Stepwise mutation of a minibinder against a bacterial amidohydrolase

The target, an amidohydrolase family protein from Pseudomonadota, or possibly one domain of it: GIRGIRFNLTRPGGAGAELIKPLAERVAGLGWHVQIHMTAEGILENLPKISGLPTDLVIDHMGRIPGDMGTAHAAYAAILGLIDAGNTWVKLSGVYHESTVGPPSYSDRAAVGAAFAQAAPERMLWGSDWPHPTASRGEVPMPDDAAMMDLFASWVPRQRDRKRILVDNPAALYGF

The 68-residue starting binder: SNAEYLIEIGATDHGLRVRLFDEYGNEVSLRGKALRLFIYDLLGIDEDDVYYYYDEYGALYIEPKPSN

The site centred on the target strand from G4 to N8, which paired backbone to backbone with the binder's first strand. Binder Y5, I7 and I9 lay against hydrophobic target residues I2, I5, F7 and W32, while binder E4, E8 and D13 formed salt bridges with target R3, R6 and R11. The binder's first helix also met the target, ending near its L23 and R26.

All structures and effects came from computational modelling and scoring of the interface, not from experiment. Each step mutated the baseline, meaning the best design so far.

1. N2Y+Y5T+F21Y scored far below the starting design, and the variant could not be placed reliably on the target. Binder Y5 had made backbone hydrogen bonds to target G1 and R3 and rested on I2, whereas the other two positions had little or no contact. Losing the Y5 ring was a plausible, though not isolated, cause.

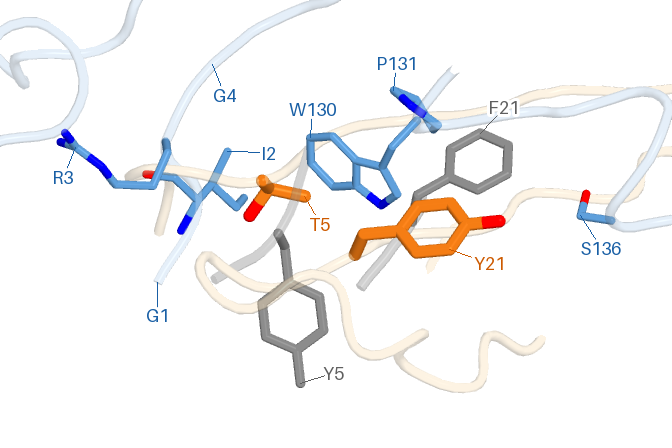
Y5T and F21Y overlaid on the earlier pose, with old side chains gray, new ones orange, and target residues, including I2, R3 and W130, blue. Only one of the repeated predictions is pictured each time, with dashes for its possible hydrogen bonds; the discussion ignores those that don't recur across predictions.

2. E27Q+L42I was predicted to bind much more weakly, and no dependable binding mode emerged. Binder E27 had no lasting contact, but L42 had touched target W32 and hydrogen-bonded through its backbone to R26. Isoleucine branches closer to the backbone than leucine and may have fitted this helical position poorly.

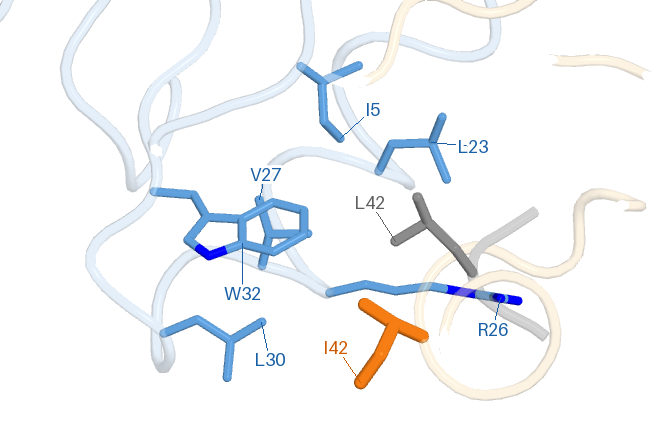
L42I among target L23, R26 and W32.

3. With Y5D+I9Q+A11N, predicted affinity fell steeply, leaving the binder's placement uncertain. The original side chains had covered target I2, I5, F7 and A15. Polar groups are costly to bury against such nonpolar surfaces, which probably undermined the strand pairing.

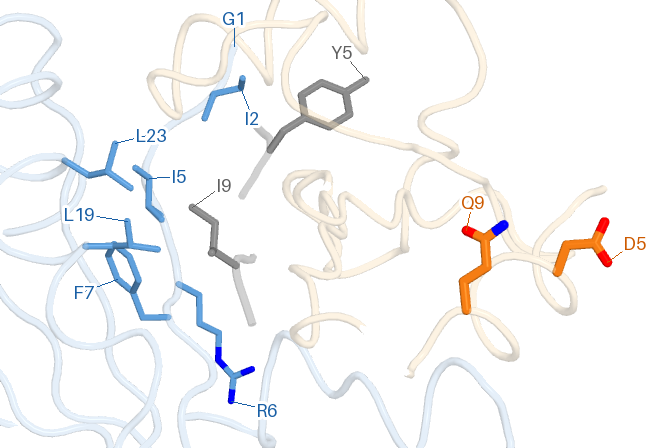
I9Q and Y5D overlaid on the earlier pose, near target I2, I5 and F7.

4. E4L+D41V was predicted to be neutral and was not kept. Leucine still leaned on target R3 without glutamate's salt bridge, suggesting that this charge pair was dispensable. Valine preserved the hydrogen bond to target R26, which came from the binder's backbone.

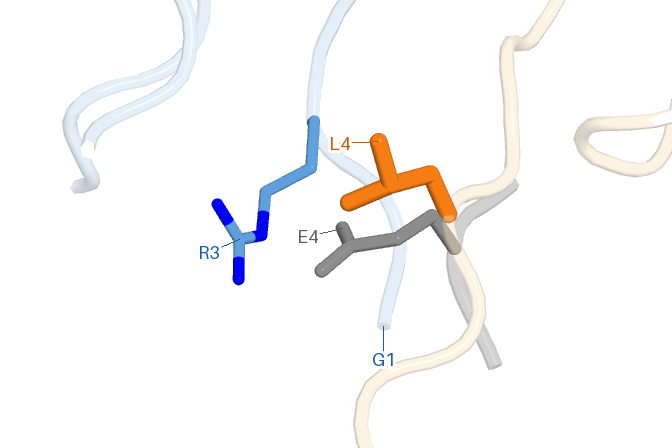
E4L beside target G1 and R3.

5. L16M+Y57F was expected to be a weaker binder. Methionine only grazed target L19, where leucine had sat snugly. Binder F57 gained contact with target R137, but binder R17 also came close to that arginine. Looser packing or repulsion between positive charges could have been responsible.

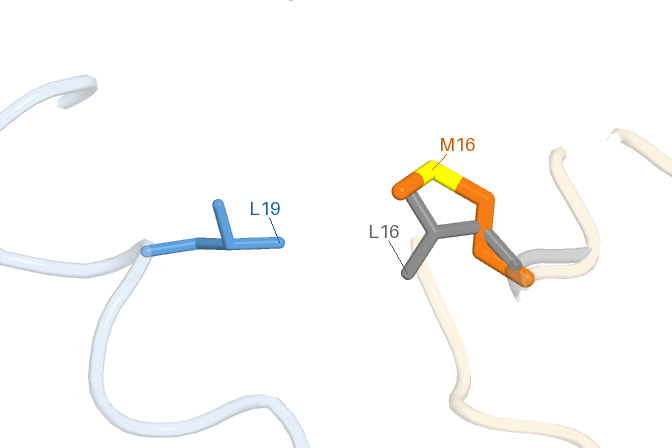
L16M beside target L19.

6. Y24D+Y57D scored level with the baseline, which stayed in place. Neither loop position engaged the target consistently before or after mutation, so the new carboxylates presumably remained in water at little cost.

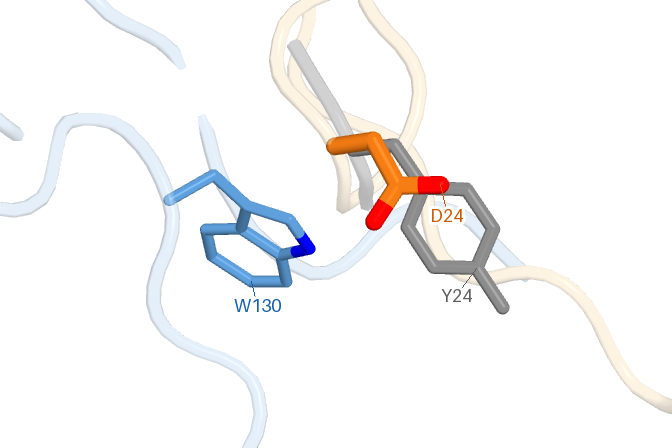
Y24D near target W130.

7. L42A+Y57S was predicted to be deleterious. Binder A42 still touched target W32, now joined by binder F38, but its backbone hydrogen bond to target R26 disappeared. Since position 57 remained out of contact, shortening the helix leucine was the likelier cause.

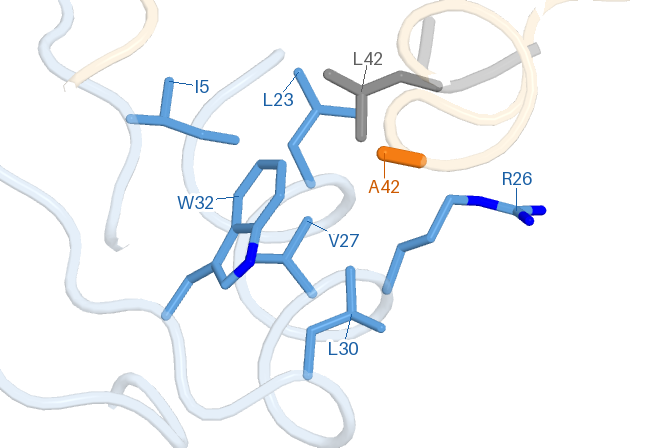
L42A with target L23, R26 and W32.

8. Predicted affinity rose with A3V+A11V, which became the baseline. Binder V3 kept the backbone bond to target G1, and position 11 moved its contact from target A15 to R11. Elsewhere, binder R19 met target R137 and binder F38 met target W32, while binder L16 loosened from target L19. Valine suits strands and offers more nonpolar surface than alanine, which may have helped, although neither mutation was tested alone.

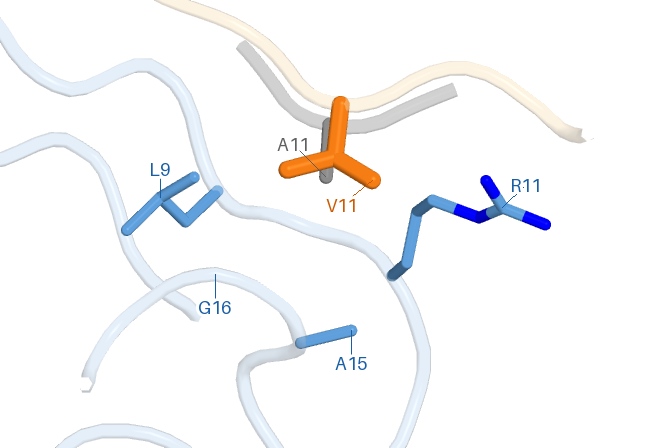
A11V among target L9, R11, A15 and G16.

9. Y5I+E8Y+T12Q scored far below the new baseline and yielded no trustworthy model of the complex. It removed both the binder ring lying over target G1 and I2 and the charge paired with target R6. Either loss seemed more serious than replacing binder T12, whose hydrogen bond to target R11 used the backbone.

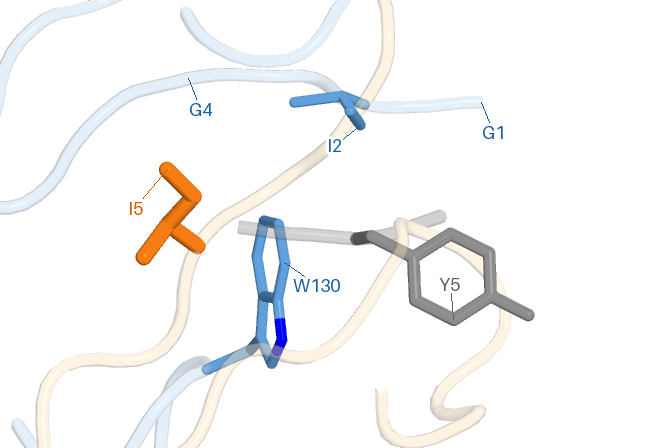
Y5I overlaid on the earlier pose, near target G1, I2 and W130.

10. I7L+L42D was predicted to bind more weakly. Binder L7 retained its backbone pairing but lost isoleucine's contacts with target I2 and W32. Binder D42 gained a salt bridge to target R26, yet gave up the backbone bond to it and also left W32. The charge pair and new contacts elsewhere apparently did not repay these losses.

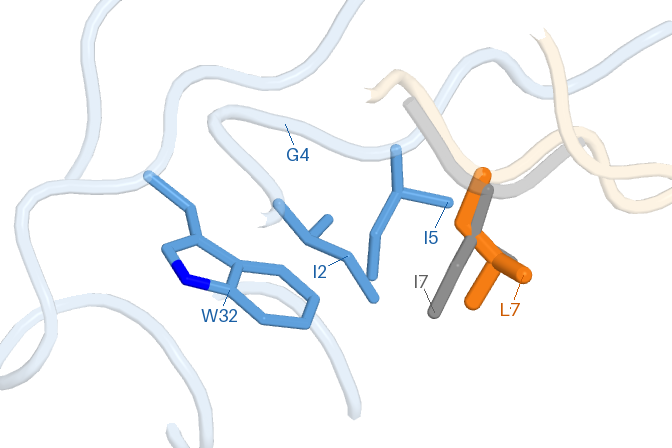
I7L near target I2, I5 and W32.

11. Predicted affinity fell with E4T+L16P+Y24M. Binder T4 stayed against target R3 but lacked the hydrogen bond that E4 now made to target G1. Binder M24 only brushed target W130, from which binder E23 withdrew. Proline lost a faint contact with target L19 and, lacking a backbone NH, may have disturbed the binder's second strand.

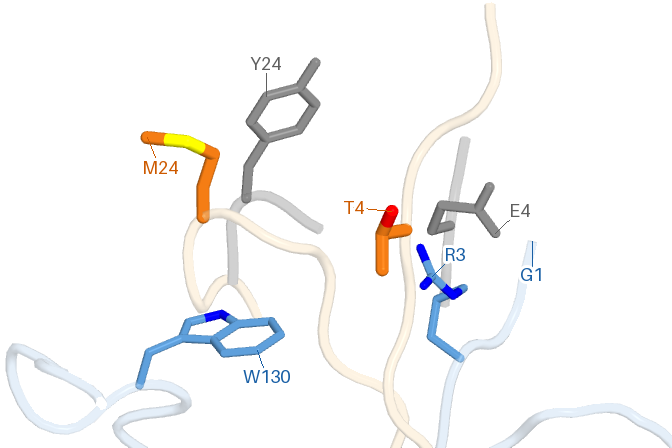
E4T and Y24M with target G1, R3 and W130.

12. Y5W+I7V+G44F was expected to be a far weaker binder. The whole binder shifted: its W5 left target G1, I2 and R3 for a patch including R6, Q35 and P131, and its V3 lost the backbone bond to target G1. Binder V7 no longer reached target I2, while F44 lay against target R26. The bulky tryptophan may have displaced the start of the paired strand.

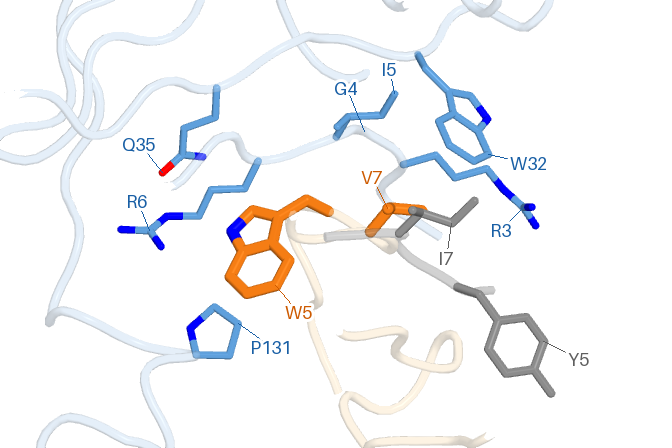
Y5W and I7V near target R6, W32 and Q35, with the old binder overlaid on the variant's pose.

13. L6I+E8F was predicted to be strongly deleterious. Binder position 6 gained target R3 but lost I5, R6 and P131. Phenylalanine reached target P131 and P133 at the expense of the N8 contact and the R6 salt bridge. As in step 9, an aromatic replacement for binder E8 accompanied a large drop, suggesting that the acid mattered.

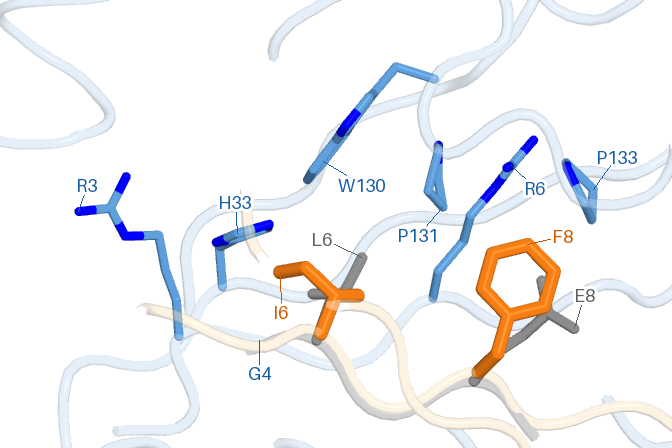
L6I and E8F with target R3, R6, W130 and P133.

14. E4S+Y40F+G44E was predicted to bind more tightly, and all three mutations were carried forward. Binder S4 hydrogen-bonded to target R3, and F40, like the tyrosine before it, made no regular contact. Where glycine had scarcely reached target R26, binder E44 lay along it and formed a salt bridge. These polar partners for two arginines plausibly outweighed packing lost at target W32, W130 and R137.

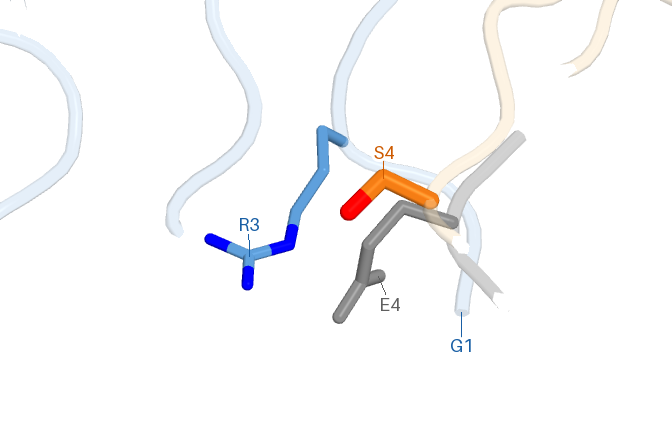
E4S beside target G1 and R3.

15. G10S+F38Y+Y57D left predicted affinity about unchanged and was not adopted. Binder position 10 still only skimmed target N8, and Y38 kept target W32 but lost I2. Binder D57 left target R137, as did the salt bridges from binder E27 and D55, implying that this arginine contributed little.

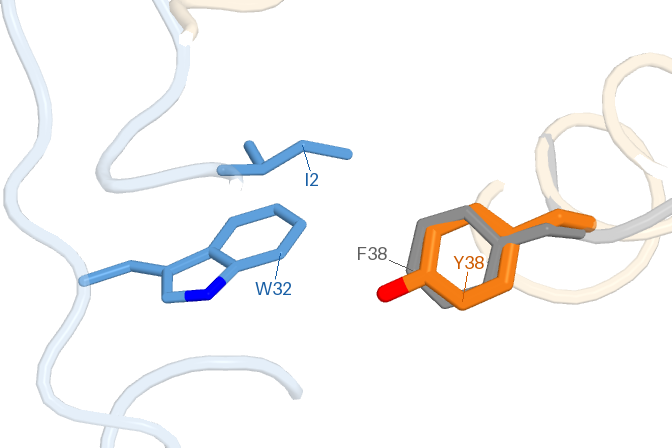
F38Y near target I2 and W32.

16. G10S+F21L+L37N scored above the baseline and replaced it. Binder S10 remained at the edge of target N8, L21 traded contact with target P131 for a glancing one with R6, and N37 stayed off the interface. Binder Y5 and F38 also lost packing against target G1 and I2, respectively. The contacts did not explain the gain.

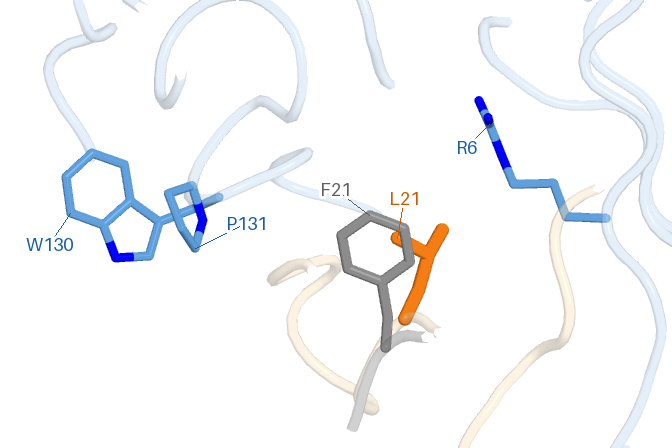
F21L near target R6, W130 and P131.

17. With I9W+Y24M, predicted affinity fell sharply. Binder W9 kept its backbone bonds and its contact with target F7, but exchanged target I5 for L23, which binder L42 and L43 no longer touched. Binder M24 made only faint contacts around target W130. The large indole probably crowded the helix away from its patch.

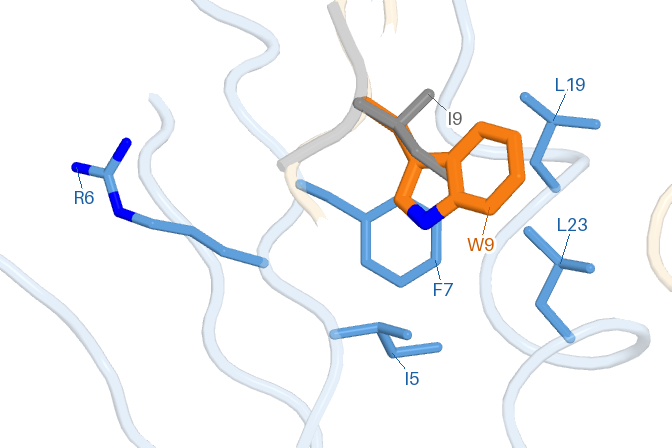
I9W among target I5, F7, L19 and L23.

The best design came from step 16 and was predicted to bind far more tightly than the start. It carried A3V+E4S+G10S+A11V+F21L+L37N+Y40F+G44E.

Its sequence: SNVSYLIEISVTDHGLRVRLLDEYGNEVSLRGKALRNFIFDLLEIDEDDVYYYYDEYGALYIEPKPSN

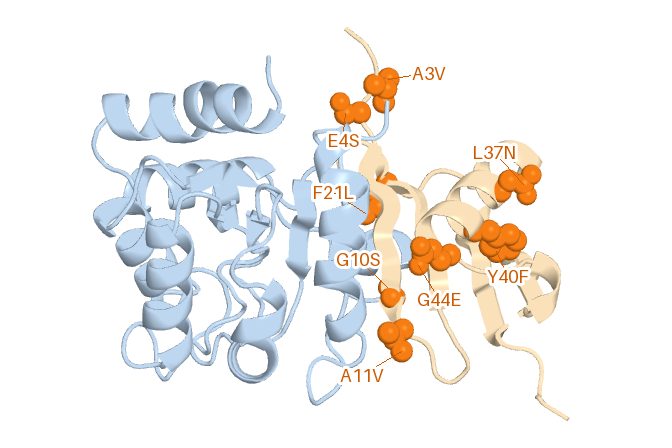
The final complex, with the target pale blue, the binder pale orange and the mutated side chains as orange spheres.

The predictions favored a binder whose backbone paired with target G1 to N8 through positions 3, 5, 7 and 9. The preferred side chains were tyrosine at 5 and isoleucine at 7 and 9, covering target I2, I5, F7 and W32, with leucine at 6 and compact valines at 3 and 11. On the binder's helix, an aromatic residue at 38 met target W32, and leucines at 42 and 43 met target L23. Acids at binder positions 8, 13 and 44 paired with target R6, R11 and R26, whereas salt bridges to target R3 and R137 appeared optional.

Because mutations came in groups, these individual preferences remained inferences. The predictions disfavored designs that replaced binder Y5, I7 or L42, even with similar residues, as well as those with an aromatic at 8, a polar or oversized side chain at 9, or proline in the second strand.